# Fitting a nanobody to PqqD, change by change

A tryptophan sits on a strand at this site on PqqD, offering a broad, flat ring among surfaces otherwise built from helices and loops. The target is coenzyme PQQ synthesis protein D from an unclassified Roseburia, and the binder is a nanobody. All structures and effects described here come from a prediction model, not from measurement, and real binding may differ.

Target sequence: MNTTKNYQLRQAAGEYWLIRMDQQRFVYEKPIMLNEVGAMIWQQYMQGQTEKGIAALLQQTYGIDDQEAYQDVQQFIRQLREQGII

Starting nanobody: QVQLVESGGGLVQAGDSLTLSCAASGRTFSSLTMGWFRQHPGKEREFVASIGGYGGSTYYADSVKGRFTISRDDVKNMVYLQMNSLKPEDTAVYYCAAGNLLIVIRDADDVDYWGQGTQVTVSS

This is the structural model for those sequences.
Amino acid sequence: MNTTKNYQLRQAAGEYWLIRMDQQRFVYEKPIMLNEVGAMIWQQYMQGQTEKGIAALLQQTYGIDDQEAYQDVQQFIRQLREQGII
Amino acid sequence: QVQLVESGGGLVQAGDSLTLSCAASGRTFSSLTMGWFRQHPGKEREFVASIGGYGGSTYYADSVKGRFTISRDDVKNMVYLQMNSLKPEDTAVYYCAAGNLLIVIRDADDVDYWGQGTQVTVSS
């Protein structure tokens, strides 16, 4: 059963998009374009990874400082919650 | 919180080049999506260019593509807009913009933080 806030990640035209799957016909929510790092965080989080686990993966994958990676992950997830996306 | 301060605006002649700078304050600058918007008198702010965090992709409005270049320096927490081949139509207040998500800025609804703006005037 879909909810009013069912988002799915799609790759189209070489870019990553979060698309709301329950959109109304006359009210269209613009897809959210994610960069590669944002898409990776989304995929890991939706698979049940912890914020710390995702930060460790960012450090391993991109060489990002551990503390900075954790802060970035927390901020991204917080904003998704504030916007009702998750 | 993020604070944005633009500089580099001024009066130039058509065909000239100008570089705008934006100083950002914040601990997570490298993850922020940054951008430039401009506002013509009596109009809404319109998208000019954006650049993603972590060395991400750049995007440009069709009206400036090929003439303007956005770049960032994550060590200095600076964003730049190099404007070449300026036209009188480029006259506007230019705003630095930032988003707190690792998303691409494509319009004003994607922006969480705005600068105060810097005037660019291109005379014919």

Residues are numbered sequentially along each chain, not by an antibody scheme. Changes are always in the binder, in its loops CDR1, CDR2 and CDR3. Each trial is compared with the incumbent, the best design so far. That is initially the starting nanobody, which the model cannot place reliably on the target.

## Trial 1: G53->S

G53->S in CDR2 produces predicted binding equivalent to the incumbent's. Serine adds a small hydroxyl side chain and restricts a flexible backbone, but the binder still has no settled position. Glycine stays.

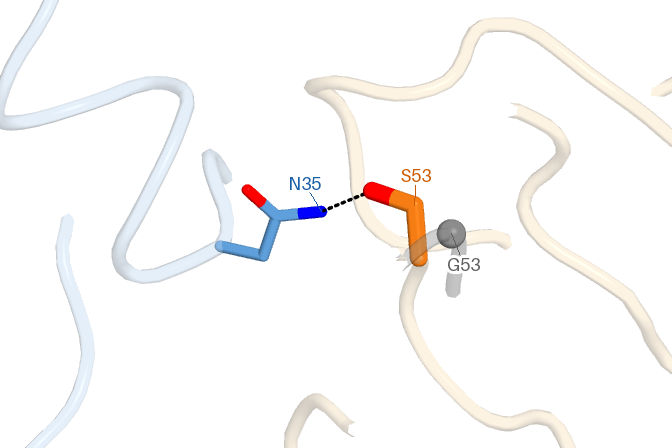
G53->S near the target's N35, with the old side chain gray, the new one orange and target residues blue. The close-ups each come from a single predicted structure, whose polar contacts are dashed; only those that persist from model to model count as bonds in the text.

## Trial 2: N100->F and D110->N

N100->F with D110->N probably makes no difference to predicted binding. CDR3 gains an aromatic ring and loses a negative charge, yet no dependable pose emerges, and neither change is kept.

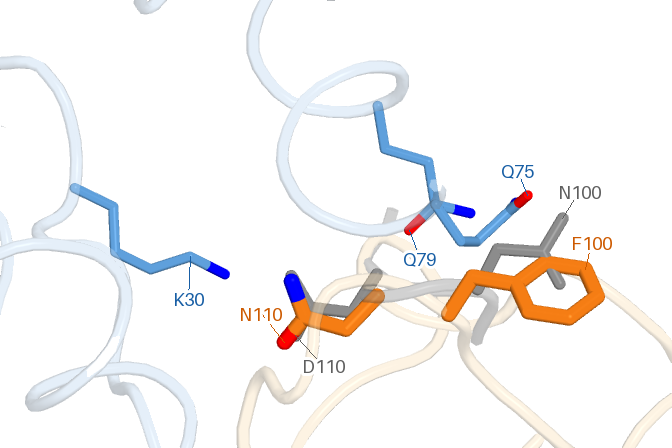
N100->F and D110->N, with the target's K30, Q75 and Q79.

## Trial 3: S31->D and L32->Q

The S31->D, L32->Q variant brings no predicted gain or loss. Both changes make CDR1 more polar, one adding an acid and the other replacing a hydrocarbon with an amide. Placement remains uncertain, and the incumbent stands.

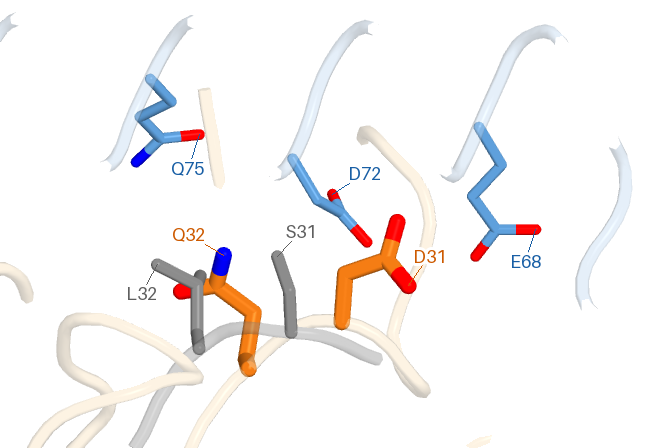
S31->D and L32->Q, with the target's E68, D72 and Q75.

## Trial 4: T28->L and Y54->E

Carrying T28->L and Y54->E, the binder is predicted to interact more weakly than the incumbent. CDR1 gains a greasy side chain while CDR2 trades a ring for a charge. With no reliable pose on either side, contacts cannot explain the loss or assign it to one change. Both are dropped.

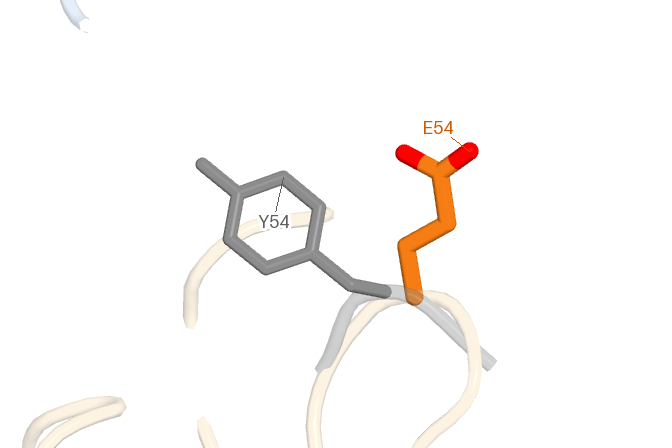
Y54->E, with the old binder laid onto the new pose and no target residue close enough to draw.

## Trial 5: L102->I and I103->G

In the model, L102->I and I103->G leave the complex about as stable as before. The first moves a side-chain branch closer to the CDR3 backbone, and the second removes a side chain altogether. The binder remains unplaced, so neither is adopted.

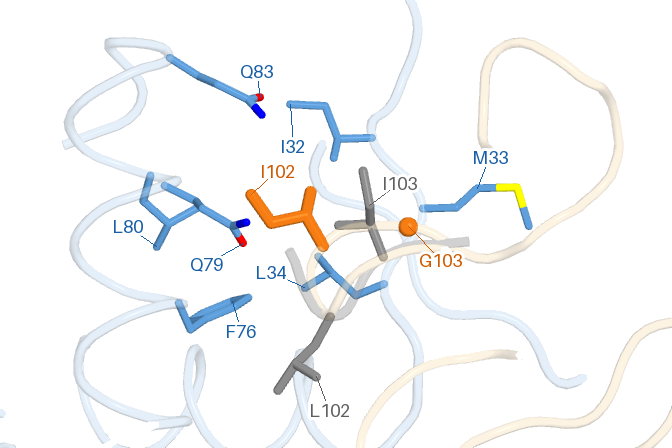
L102->I and I103->G, with target residues including I32, L34 and F76.

## Trial 6: N100->S

With N100->S in CDR3, the binder's predicted hold is unchanged. Asparagine had no definable partner, and the shorter serine only grazes the target's Q79. That is apparently too little to matter, and the incumbent stays.

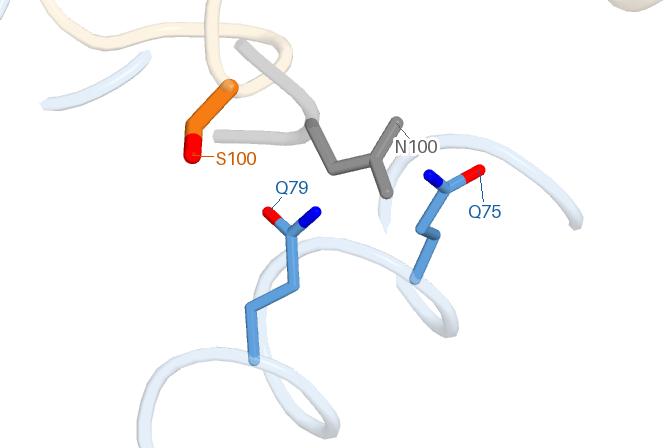
N100->S beside the target's Q75 and Q79.

## Trial 7: L101->I and D107->T

L101->I and D107->T, both in CDR3, give much the same computed binding as the incumbent. Contacts do appear where none could be assigned before. I101 rests against the target's D72 and hydrogen-bonds through its backbone to N35, while the hydroxyl of T107 suits a hydrogen bond to the target's K30. A describable pose is not necessarily a better one, and the pair is set aside.

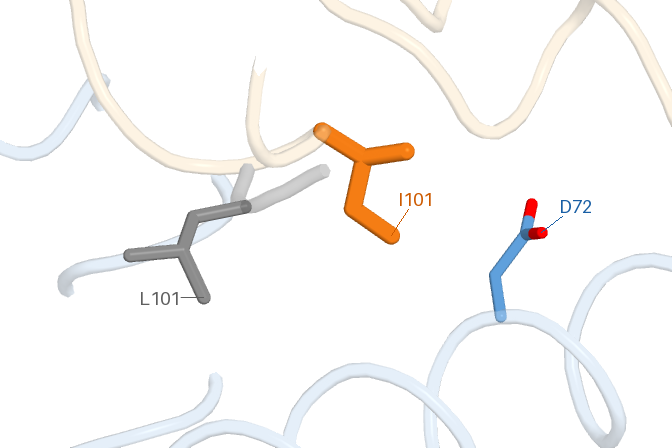
L101->I beside the target's D72, with the old binder laid onto the new pose.

## Trial 8: S31->N and D107->S

S31->N with D107->S is expected to make little difference to binding. CDR1 gains an amide, and CDR3 swaps an acid for a small hydroxyl. Both can hydrogen-bond, but the pose is too uncertain to name partners. Neither carries forward.

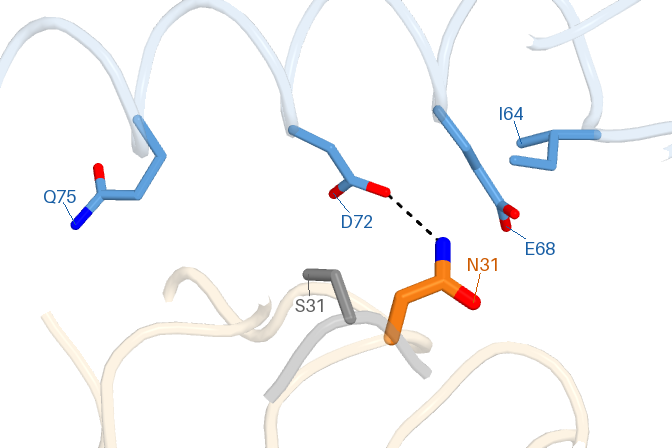
S31->N, with the target's I64, E68, D72 and Q75.

## Trial 9: Y54->F and D107->N

The Y54->F, D107->N variant is a draw for predicted binding. Unlike the unplaced original, it shows contacts in both loops. F54 in CDR2, a tyrosine without its hydroxyl, lies against the target's Y62 and I64, natural company for a nonpolar ring. N107 in CDR3 hydrogen-bonds to the target's K30. The incumbent remains.

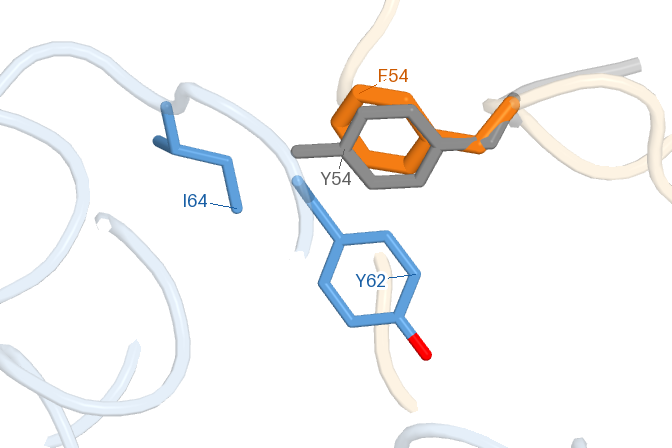
Y54->F beside the target's Y62 and I64, with the old binder laid onto the new pose.

## Trial 10: V104->Y and D110->W

Carrying V104->Y and D110->W, the binder forms a modelled interaction that roughly matches the incumbent's. Large aromatic rings offer plenty of surface to bury, but these CDR3 additions do not settle the binder anywhere. They are not kept.

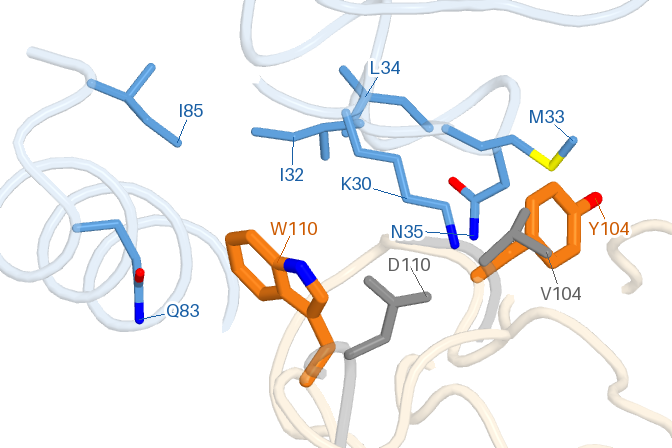
V104->Y and D110->W, with target residues including K30, I32, M33 and L34.

## Trial 11: L32->N and D112->E

L32->N and D112->E leave the predicted stability of the complex unchanged. One makes CDR1 more polar, and the other lengthens a CDR3 acid by one carbon. There is still no trustworthy pose, and both are discarded.

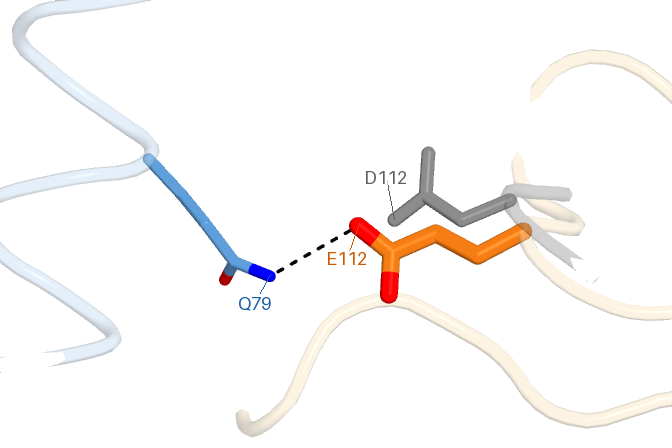
D112->E near the target's Q79.

## Trial 12: Y54->I

With Y54->I in CDR2, the binder's computed hold stays about the same. Where the original tyrosine could not be placed, isoleucine nestles against the target's V37, Y62 and I64.

Phenylalanine found part of the same patch, which suggests that position 54 faces a hydrophobic surface. That would also fit the poorer result with glutamate, though T28->L accompanied it. Tyrosine stays.

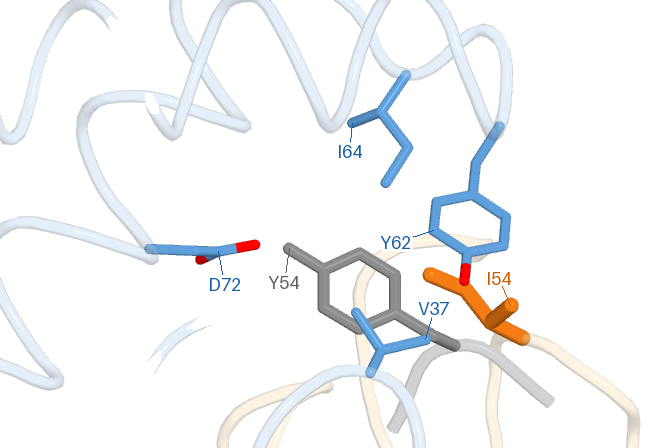
Y54->I, with the target's V37, Y62, I64 and D72.

## Trial 13: G53->D and D107->Y

G53->D with D107->Y produces predicted binding on a par with the incumbent's. The variant can be placed, but D53 in CDR2 finds no lasting partner. Y107 in CDR3 leans on the target's K30, whose long hydrocarbon stem can accommodate a ring. Like the other pairs that removed the charge at 107, this one is left behind.

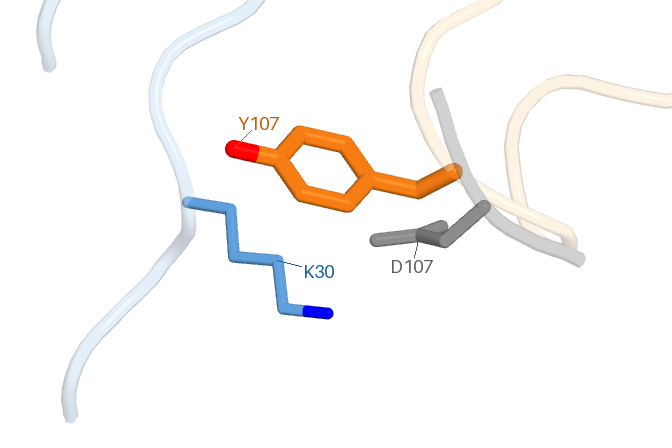
D107->Y beside the target's K30.

## Trial 14: L32->M

L32->M in CDR1 is predicted to have no real effect on binding. Leucine had no assignable contact, and the more flexible methionine makes no persistent one, so this position may simply contribute little to the interface. Leucine is retained.

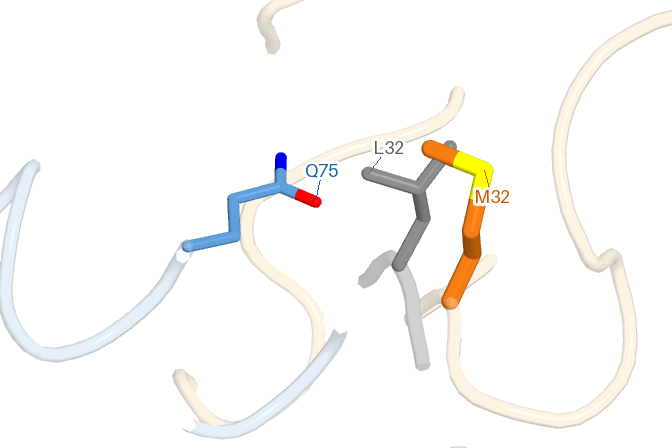
L32->M near the target's Q75.

## Trial 15: Y59->H and I103->W

The Y59->H, I103->W variant neither gains nor loses in predicted binding. CDR2 gets a smaller, more polar ring and CDR3 a much bulkier side chain. The pose remains unresolved, and the starting design is still the incumbent.

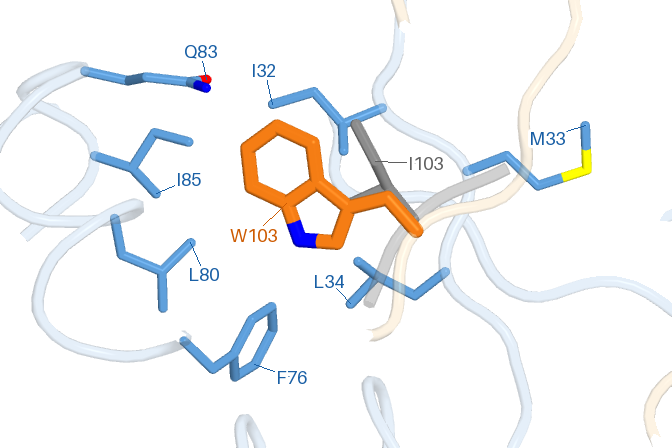
I103->W, with target residues including I32, L34, F76 and L80.

## Trial 16: G55->V and N100->Q

Carrying G55->V and N100->Q, the binder forms a predicted interaction far stronger than the incumbent's. Both positions go from having no reliable placement to touching the target.

In CDR2, V55 supplies a branched nonpolar side chain where glycine had none, and it presses against the target's E36 and Y62. In CDR3, Q100 lies along the target's Q79 and hydrogen-bonds to Q83. Glutamine carries its amide one carbon farther out than asparagine, which may provide the reach. Serine is shorter, and phenylalanine has no polar tip.

Neither change was tried alone, so the credit belongs to the pair. This design becomes the incumbent.

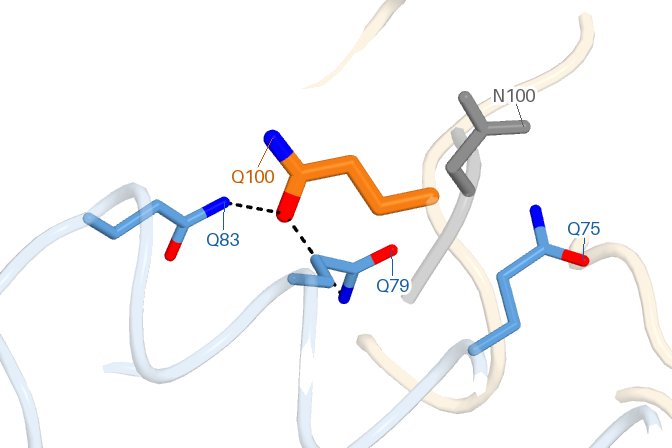
N100->Q, with the target's Q75, Q79 and Q83.

## Trial 17: L102->F

L102->F in CDR3 is predicted to stabilize the complex. Leucine sat against the target's N35, V37, G38 and F76, with a backbone-to-backbone hydrogen bond to N35. Phenylalanine keeps that bond and the packing with V37, G38 and F76, and extends to I41 and D72. The larger ring probably fills this mostly hydrophobic hollow better, where the target's glycine leaves room.

The interface also shifts elsewhere. The binder's Y54 picks up the target's L58, while Q100 loses its hydrogen bond to Q83 and L101 loses its contact with Q75 and its backbone bond to Q79. The balance is favorable, and F102 joins the incumbent.

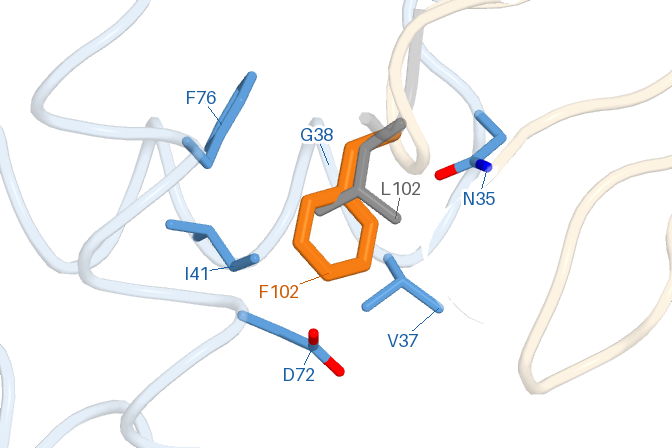
L102->F among the target's N35, V37, G38, I41, D72 and F76.

## Trial 18: R106->E

With R106->E in CDR3, the binder's predicted hold is essentially unchanged. Arginine formed a salt bridge with the target's E15 and lay against M33. Glutamate reverses the charge and loses the bridge but keeps the M33 contact. The bridge may be worth little, as is common when water competes for both charges. The incumbent keeps arginine.

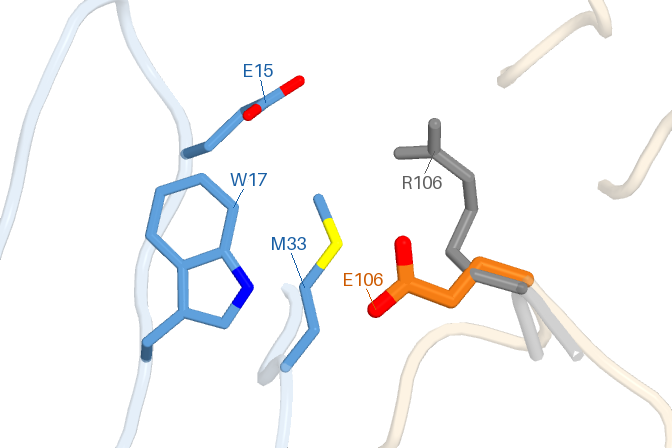
R106->E, with the target's E15, W17 and M33.

## Trial 19: T33->S and R106->E

T33->S together with R106->E produces tighter predicted binding than the incumbent. E106 again gives up arginine's salt bridge to the target's E15 and stays against M33, but now it also touches W17, the strand tryptophan.

Since R106->E alone was neutral, T33->S makes the difference in this background. Yet the binder's position 33, in CDR1, has no steady target contact as either threonine or serine, so its contacts do not explain the gain. Losing a methyl group might let the loops settle differently. Whether serine would help without E106 is untested, and both are kept.

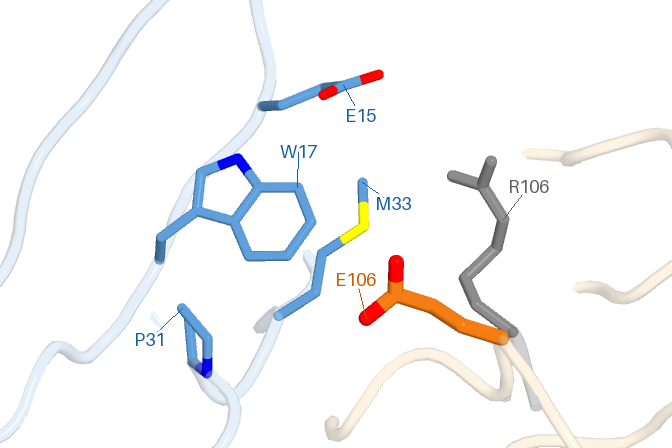
R106->E, with the target's E15, W17, P31 and M33.

## The resulting design

The best design overall carries T33->S, G55->V, N100->Q, L102->F and R106->E. It has a well-defined modelled interface and is predicted to bind far better than the start. The Q100 and L101 contacts lost in trial 17 are present again.

Final sequence: QVQLVESGGGLVQAGDSLTLSCAASGRTFSSLSMGWFRQHPGKEREFVASIGGYVGSTYYADSVKGRFTISRDDVKNMVYLQMNSLKPEDTAVYYCAAGQLFIVIEDADDVDYWGQGTQVTVSS

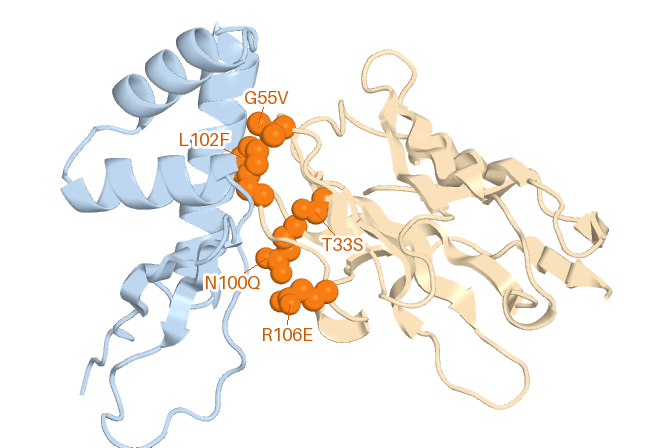
The whole final complex, with the target pale blue, the binder pale orange and side chains that differ from the start as orange spheres.

## What this target wants

The predictions favor hydrophobic packing on the target's helices. A phenylalanine at binder position 102 fills the hollow by V37, G38, I41 and F76. The binder's Y54 and V55 cover the adjoining patch around V37, L58, Y62 and I64, with Y54 also hydrogen-bonding to D72.

They also favor a CDR3 that follows the target's loop. The binder's F102 and V104 pair backbone to backbone with N35 and M33, while I103 rests against I32. At position 106, contact with M33 persists with either charge, and glutamate is favored only alongside the binder's S33.

Polar side chains complete the modelled interface. The binder's Q100 reaches Q83 with its long amide, S30 and S31 offer hydroxyls to E68 and D72, and the acids D107 and D110 form salt bridges with the target's K30.

The combination to avoid is Y54->E with T28->L, plausibly because it puts a charge against the hydrophobic patch. Extra bulk at 103, 104 and 110 brought no predicted gain either. Those trials used a binder with no settled pose, however, so they say little about what the finished interface would tolerate.